Client: My target is a colicin D immunity protein domain-containing protein: MFEKIMNYIKEFLEDTPKDIYEFSIILEDALVDDYDEMHNEQPKATEILADETPDICASAEPGMKPDEIEDFKRKLKIEYDKAMKAVV

The starting antibody Fv, numbered sequentially along each chain, is: VH: QVQLVQSGAEVKKPGSSVKVSCKASGYRFKYKSISWVRQAPGQGLEYLGIIFPKYGDTNYNEKFKGRVTITADKSTSTAYMELSSLRSEDTAVYYCARGQTSGRKRGLDFDVWGQGTMVTVSS VL: DVVMTQSPLSLPVTLGQPASISCRSSQSVVNSYGLTYLYWFQQRPGQSPRRLIYKSLNPDSGVPDRFSGSGSGTDFTLKISRVEAEDVGVYYCMQSLTSPPTFGQGTKLEIK

Structure prediction before any mutation:
């Protein structure tokens, strides 16, 4: 589960769709509903990822402008990189 | 698995109050809203209000404002609904339902429901 | 409040036949970005409601493919392509674009 979610974020950062709203819903829901499974696999990395990322996702709206999308991606990349450093 | 488990049935006299609990499990409680919806016998569904546990902010259906109080305890993953000044027309099954995350206050979607709590108000 | 009007209120159906439930809102339930805040719930006898369709068109996980939602603006339809015995219950539409969220009156589906 943890690897699946991290790959989902990585693919988004590398090839961002025009509308990020659906991605934001899917990622937010996974960090809420799949947390325990992710935490069993990568305790520290999951704690780091699931701290700020749900709020980043919740800031997404349909039809965001390009500069808003880039700000979203910048925040998400920071959390992704922090979580990757804590992988064991 | 995501679950909402509610407290048991209650019988109340007019003018009293009732407090129904809703214990959540299988997800991170503070990140999803909990709403309360009721159903009088043989009737449809009626929204009462919502809490977002992360910050504790609430919104109430104006019809019930002043009589309904919704709270949450993050340490026990439990939401509560208290209805005061009970009348016979408050006799209903009271449901809790999970909705969207705290940053998305619009578009309540009620994806998971509790089993319901029968509240009977009689003299 | 947004008034949600369902039709019919009682729907007897022969097993294996299609069923169609209409829901009309007193004002649009579509936001300025084209997202539709219209939902369908199923309540089987003696059970709590279960979400079937979210945002007009999207079946929930585990909902049989015989259930589909359609419509736009103020007029919405829930369709069951082939009714099964387990489909007995009351079906509600709901809007949540405008606070408070409001439900239709319910449509009772029965096997005749």

How does it sit?

Consultant: It covers an acidic, largely helical face. Heavy Y27, R28, Y31 and K32 gather around target V32. Heavy K32, K54, R98 and R104 form salt bridges with target D29, D55, D33 and E28, respectively, while light Y33 and L35 rest against target loop residue P62. All structures and outcomes here are computed, with each effect taken from a predicted interface and none measured.

Client: The first step is heavy Y31F + K105S. What happens?

Consultant: Predicted affinity is much higher, making this the incumbent, the design that further swaps build on. Heavy F31 keeps the tyrosine's packing against target V32 and P54. Heavy S105 hydrogen-bonds to target Y21 and E61, where lysine had no steady partner. Nearby, heavy R106 takes over target S24 and I25 from heavy R104 and pairs with target E28. Neither swap can be credited alone.

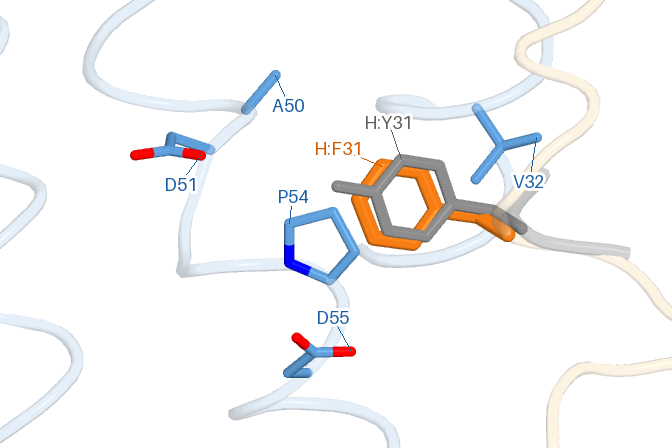
Heavy Y31F near target V32 and P54, with the old side chain gray, the new one orange and target residues blue. Throughout, dashed lines are the polar contacts of just the one model drawn; only those that persist from model to model count as bonds in the text.

Client: What about heavy F31Q + K54H + light L35D?

Consultant: The modelled interface deteriorates sharply, so the incumbent stays. No reliable pose emerges. Polar side chains replace heavy F31 and light L35, which covered target V32, P54, Y21 and P62, and the lysine paired with target D55 goes. Any of these could matter.

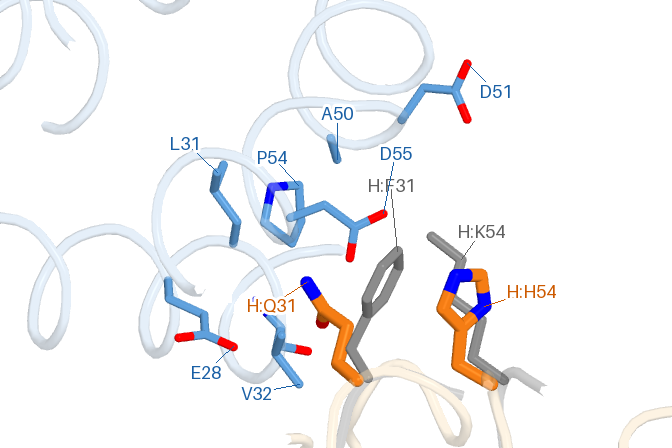
Heavy F31Q + K54H, laid onto the earlier pose near target V32, P54 and D55.

Client: And heavy K32H + R106Q?

Consultant: That is expected to hurt badly and is dropped. The variant cannot be placed with confidence. Heavy K32 and R106 paired with target D29 and E28, so losing positive charge against this acidic helix is a plausible cause.

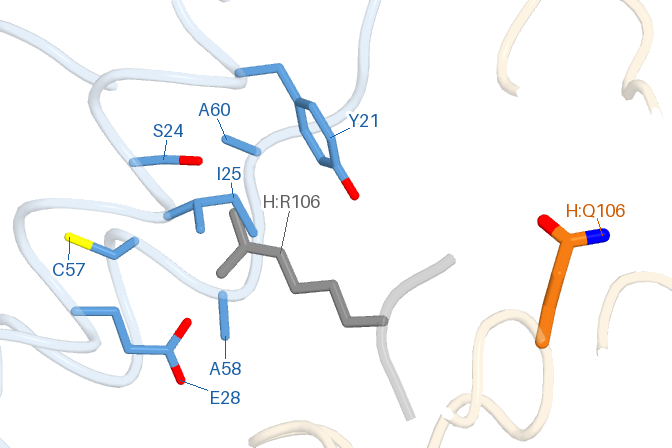
Heavy R106Q, overlaid on the earlier pose near target S24, I25 and E28.

Client: How does heavy Y27W + K32H + S105M fare?

Consultant: Predicted affinity is far lower, and the incumbent stands. Without a dependable pose, only the old contacts offer clues. Tryptophan might crowd target V32 and D33, mostly neutral histidine is a poor salt-bridge partner for target D29, and methionine lacks serine's hydroxyl for bonding to target E61.

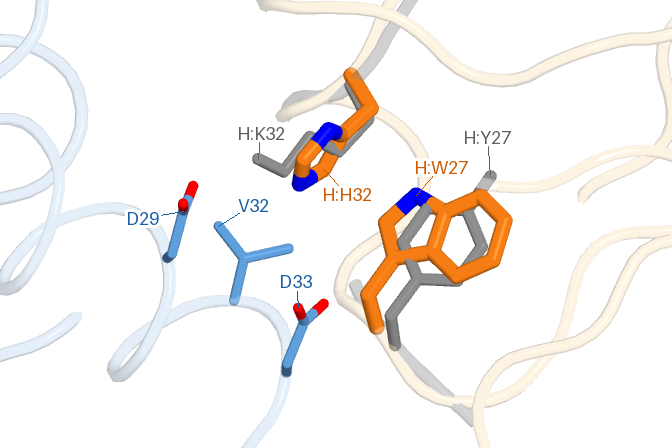
Heavy Y27W + K32H, laid onto the earlier pose beside target D29, V32 and D33.

Client: What does heavy R104P do alone?

Consultant: The modelled interface improves, and the swap is kept. In the incumbent, this arginine had no steady contact; proline lies against target S59 and E61. Its compact ring may suit that target loop while also restraining the antibody's backbone.

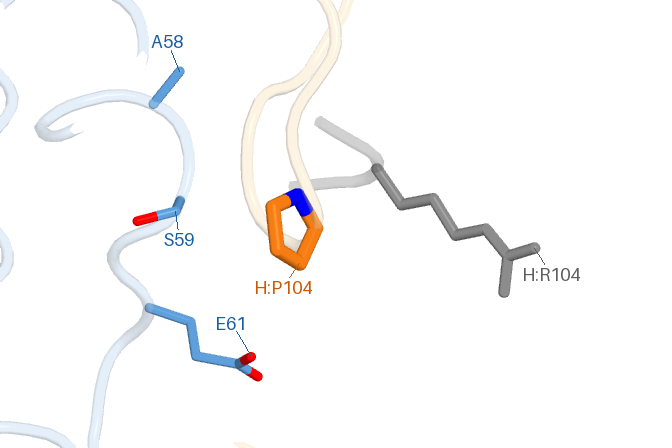
Heavy R104P beside target A58, S59 and E61.

Client: Next, heavy G26S + R28V + R106F?

Consultant: Together they are expected to hurt greatly, and none is kept. The pose is uncertain. Heavy G26 only grazed target D33, but heavy R28 engaged target V32, Y35 and the A50 backbone, and heavy R106 bonded to target S24, E28 and the C57 backbone. Nonpolar side chains cannot reproduce arginine's hydrogen bonds.

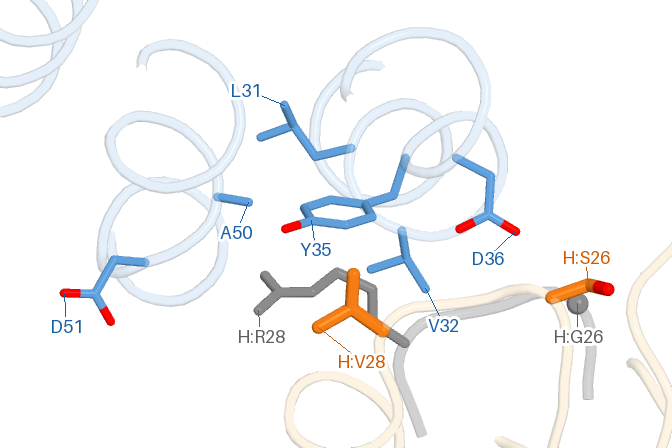
Heavy G26S + R28V near target V32, Y35 and A50.

Client: What about heavy F31Y + T101S + light Y37L?

Consultant: Predicted affinity is about the same, so the incumbent remains. Heavy Y31 keeps the ring's packing and adds a hydrogen bond to the target D51 backbone. Heavy S101 bonds to target E28, which threonine only brushed. Light position 37 has no steady contact either way. Extra hydrogen bonds need not bring a net gain, perhaps because they replace bonds to water.

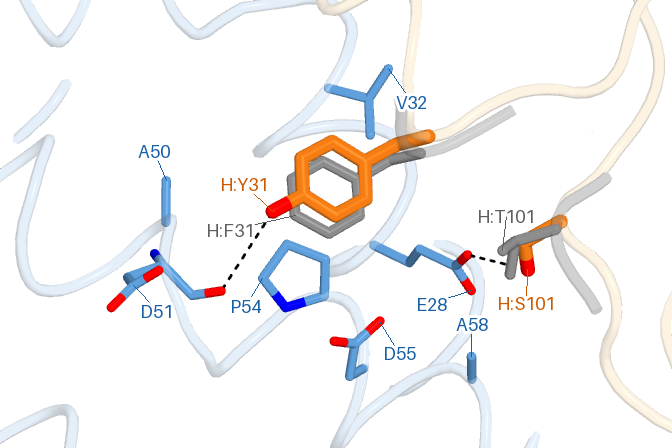
Heavy F31Y + T101S near target E28, V32, D51 and P54.

Client: And heavy R106T by itself?

Consultant: The modelled interface deteriorates severely, so arginine stays. It reached target S24, E28, C57 and A58, whereas threonine finds no steady partner and the antibody adopts a different pose. This single swap suggests that the long, charged side chain anchors the arrangement.

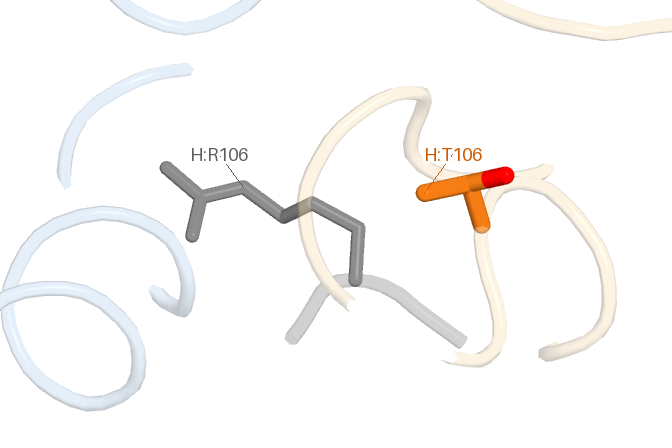
Heavy R106T, with the old binder laid onto the new pose and no target residue close enough to draw.

Client: What follows from heavy R28W + S105V?

Consultant: Much lower predicted affinity, and both are discarded. There is no trustworthy pose to inspect. Tryptophan may fit poorly where arginine lay along target V32 and Y35, or branched valine may disturb the backbone hydrogen bond that heavy S105 made to target Y21.

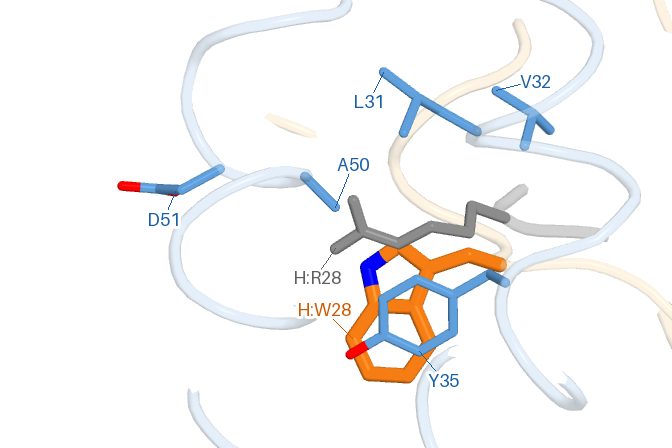
Heavy R28W near target V32, Y35 and A50.

Client: How about heavy T101R + S102D + light Y33H?

Consultant: This step is expected to help and becomes the incumbent. Heavy R101 turns marginal contact into packing against target E28 and A58, with salt bridges to target E28 and D55. Heavy D102 loses serine's faint touch on target A58. Light H33 keeps a hydrogen bond to target E61, trading packing there for a bond to the target P62 backbone. Heavy R106 loses its bond to target S24. The swaps' shares cannot be separated here.

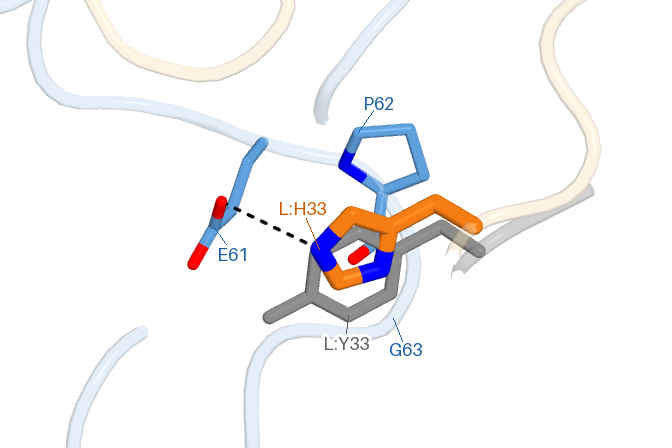
Light Y33H beside target E61, P62 and G63.

Client: Suppose light H33Y restores the tyrosine?

Consultant: The modelled interface is about as good, and histidine stays. Tyrosine lacks the bond to the target P62 backbone, but still packs against that proline and bonds to target E61. Either ring seems adequate, which points to the heavy swaps for the previous gain.

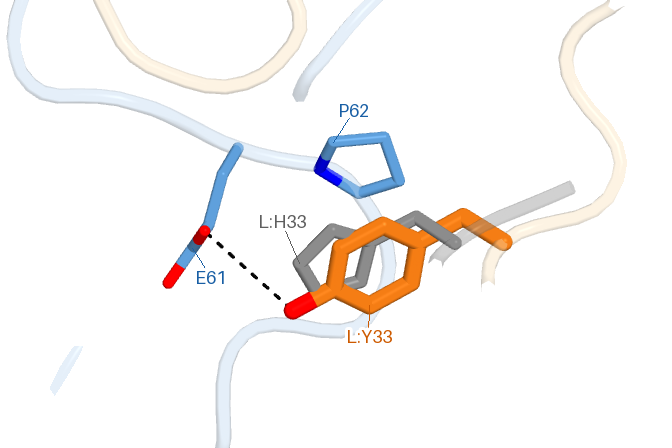
Light H33Y beside target E61 and P62.

Client: What does heavy F31T do?

Consultant: Predicted affinity is far lower, so phenylalanine is retained. Threonine still touches target V32 and P54, but the pose shifts. Heavy V2 and Y27 lose their packing against target D33, and heavy R101 loses its salt bridge to target E28. The larger ring may hold the surrounding contacts in register.

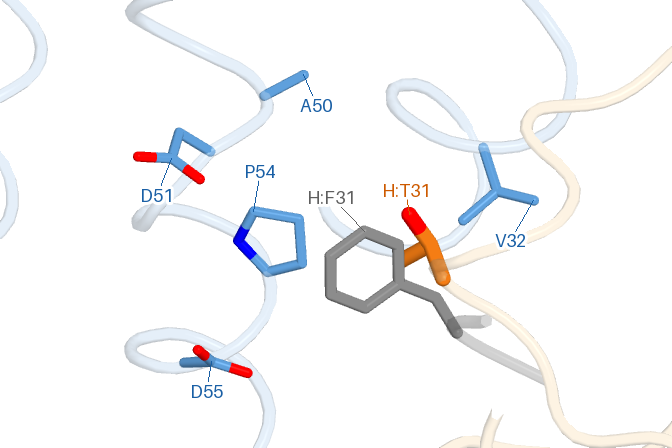
Heavy F31T near target V32 and P54.

Client: And heavy R101H?

Consultant: The modelled interface improves, giving a new incumbent. Arginine's packing and salt bridges give way to a hydrogen bond with target D55. Elsewhere, heavy K30 pairs with target D51, heavy K54 packs against target D55 and heavy S105 against target E61, although heavy V2 leaves target D33. The shorter histidine may let its neighbours settle more favorably.

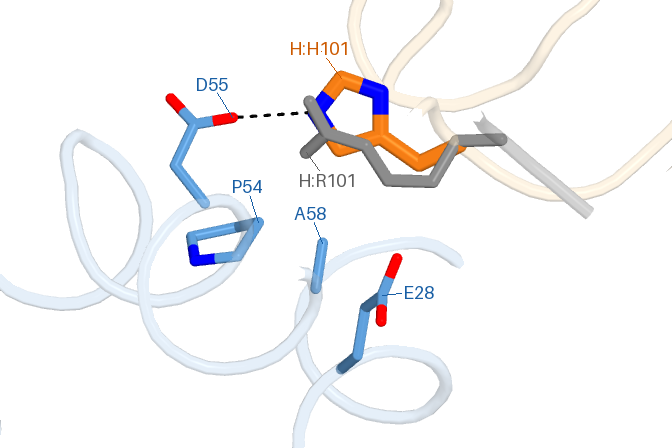
Heavy R101H among target E28, P54, D55 and A58.

Client: What if heavy H101T brings back the starting residue?

Consultant: That is expected to hurt, so histidine remains. Threonine merely skims target E28 and A58, without the bond to target D55. Heavy K30 also loses its salt bridge and heavy K54 its packing, supporting the idea that histidine helps position them.

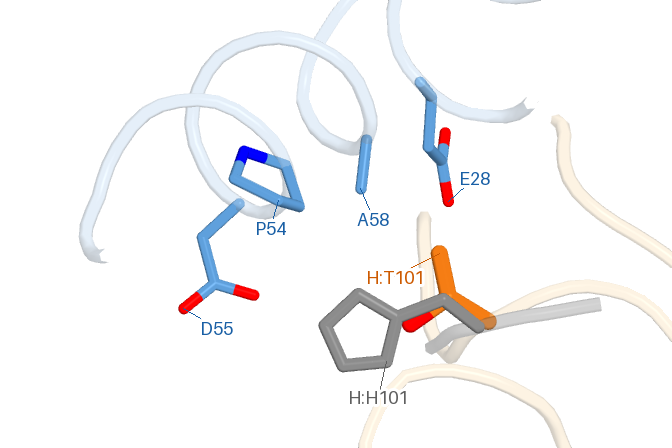
Heavy H101T near target E28, D55 and A58.

Client: How does light K55Q compare?

Consultant: Predicted affinity is essentially unchanged, and the incumbent holds. Lysine's hydrogen bond to target Y21 becomes a glancing contact, and heavy S105 stops packing against that tyrosine. Those particular contacts appear to contribute little.

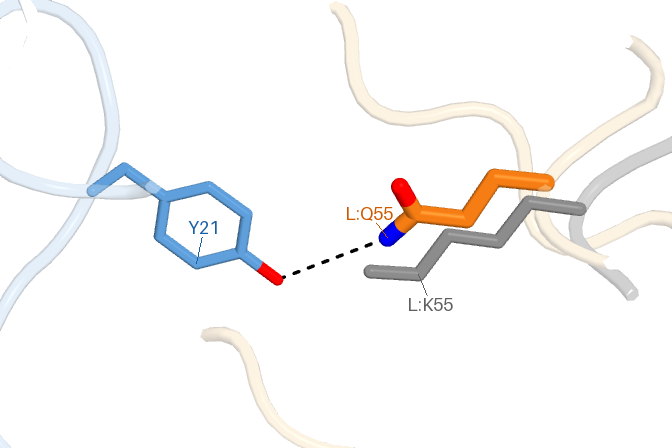
Light K55Q beside target Y21.

Client: What about heavy D102Q + S105P + R106K?

Consultant: The modelled interface deteriorates greatly, and the set is dropped. No convincing pose is found. Heavy D102 hardly touched the target, but heavy S105 bonded to target Y21 and E61, and proline has neither a backbone NH nor a hydroxyl. Lysine keeps the charge of heavy R106, yet may not span its bonds to target S24, E28 and the C57 and A60 backbones.

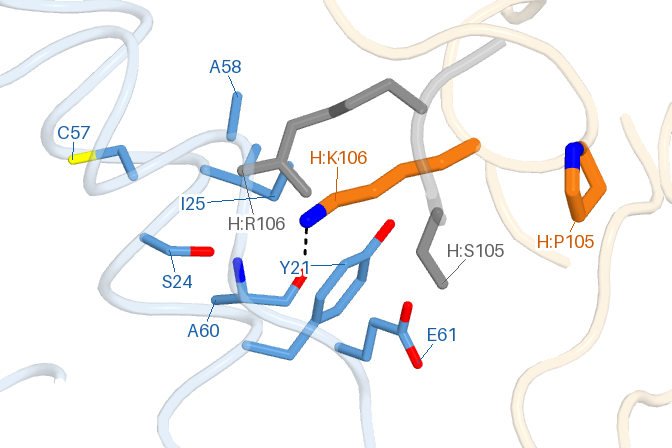
Heavy S105P + R106K near target Y21, S24, C57 and E61.

Client: And heavy F31D?

Consultant: Predicted affinity is lower, so phenylalanine stays. Aspartate keeps contact with target P54 but loses V32. Heavy K30 parts from target D51, while heavy Y55 gains a bond to target D55. A small acid probably suits this nonpolar patch poorly, though the contacts do not clearly explain why threonine cost more.

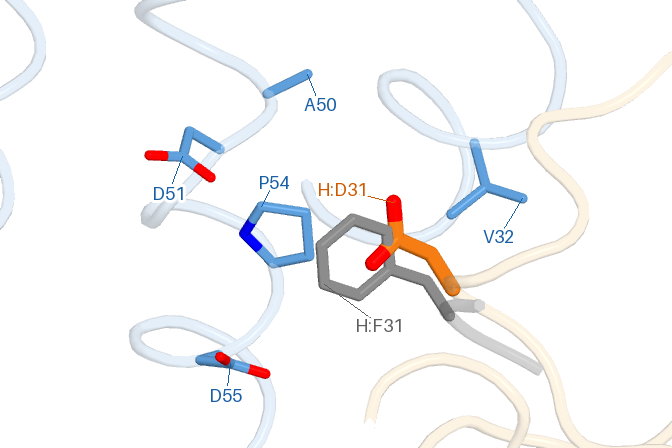
Heavy F31D near target V32, D51 and P54.

Client: What comes of heavy Y27L + K30H + Y55R?

Consultant: It is expected to hurt a great deal and is not carried forward. Leucine keeps target V32 but loses D33, histidine gives up the salt bridge to target D51, and arginine finds no partner where tyrosine grazed target D55. Heavy R106 also loses its bond to the target A60 backbone. New packing by heavy H101 against target E28, P54 and A58 apparently cannot compensate.

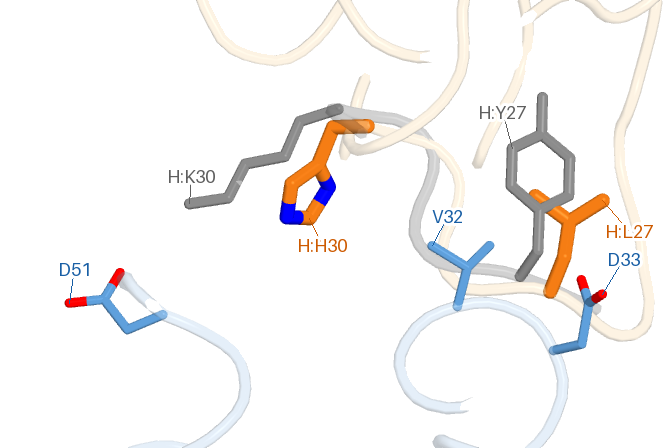
Heavy Y27L + K30H near target V32, D33 and D51.

Client: Which design ranks highest overall?

Consultant: The one carrying heavy Y31F + T101H + S102D + R104P + K105S + light Y33H. Its interface is confidently modelled, and its predicted affinity is far higher than the start's. Its sequence is: VH: QVQLVQSGAEVKKPGSSVKVSCKASGYRFKFKSISWVRQAPGQGLEYLGIIFPKYGDTNYNEKFKGRVTITADKSTSTAYMELSSLRSEDTAVYYCARGQHDGPSRGLDFDVWGQGTMVTVSS VL: DVVMTQSPLSLPVTLGQPASISCRSSQSVVNSHGLTYLYWFQQRPGQSPRRLIYKSLNPDSGVPDRFSGSGSGTDFTLKISRVEAEDVGVYYCMQSLTSPPTFGQGTKLEIK

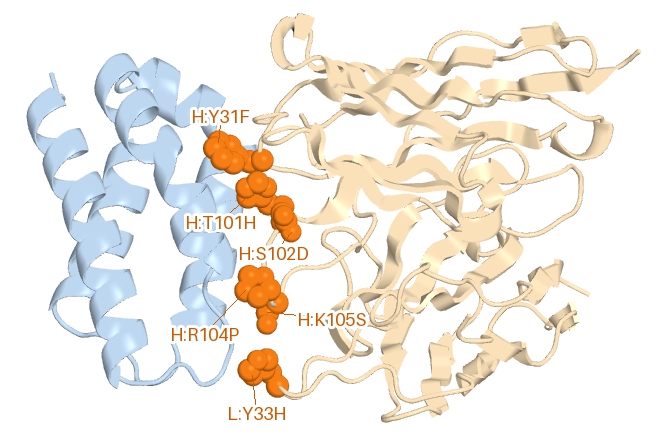
The whole final complex, with the target pale blue, the binder pale orange and side chains that differ from the start as orange spheres.

Client: So what does this target want from a binder?

Consultant: The predictions favor an aromatic ring at heavy 31 against target V32 and P54, and arginine at heavy 106 reaching target E28 and nearby backbone. They also prefer histidine at heavy 101 by target D55, and proline at heavy 104 against target S59 and E61. Single swaps support each of these.

Less directly, contacts and combined swaps favor serine at heavy 105, heavy Y27 and R28 around target V32, and nonpolar light L35 by target Y21 and P62. Basic heavy K30, K32, K54 and R98 meet the target's aspartates. Light 33 accepts histidine or tyrosine, and light 55 lysine or glutamine.

The predictions argue against small polar residues at heavy 31 and against replacing heavy R106. Positive charge alone is no guide, even on this acidic face: at heavy 101 and 104, a compact ring is expected to serve better than arginine.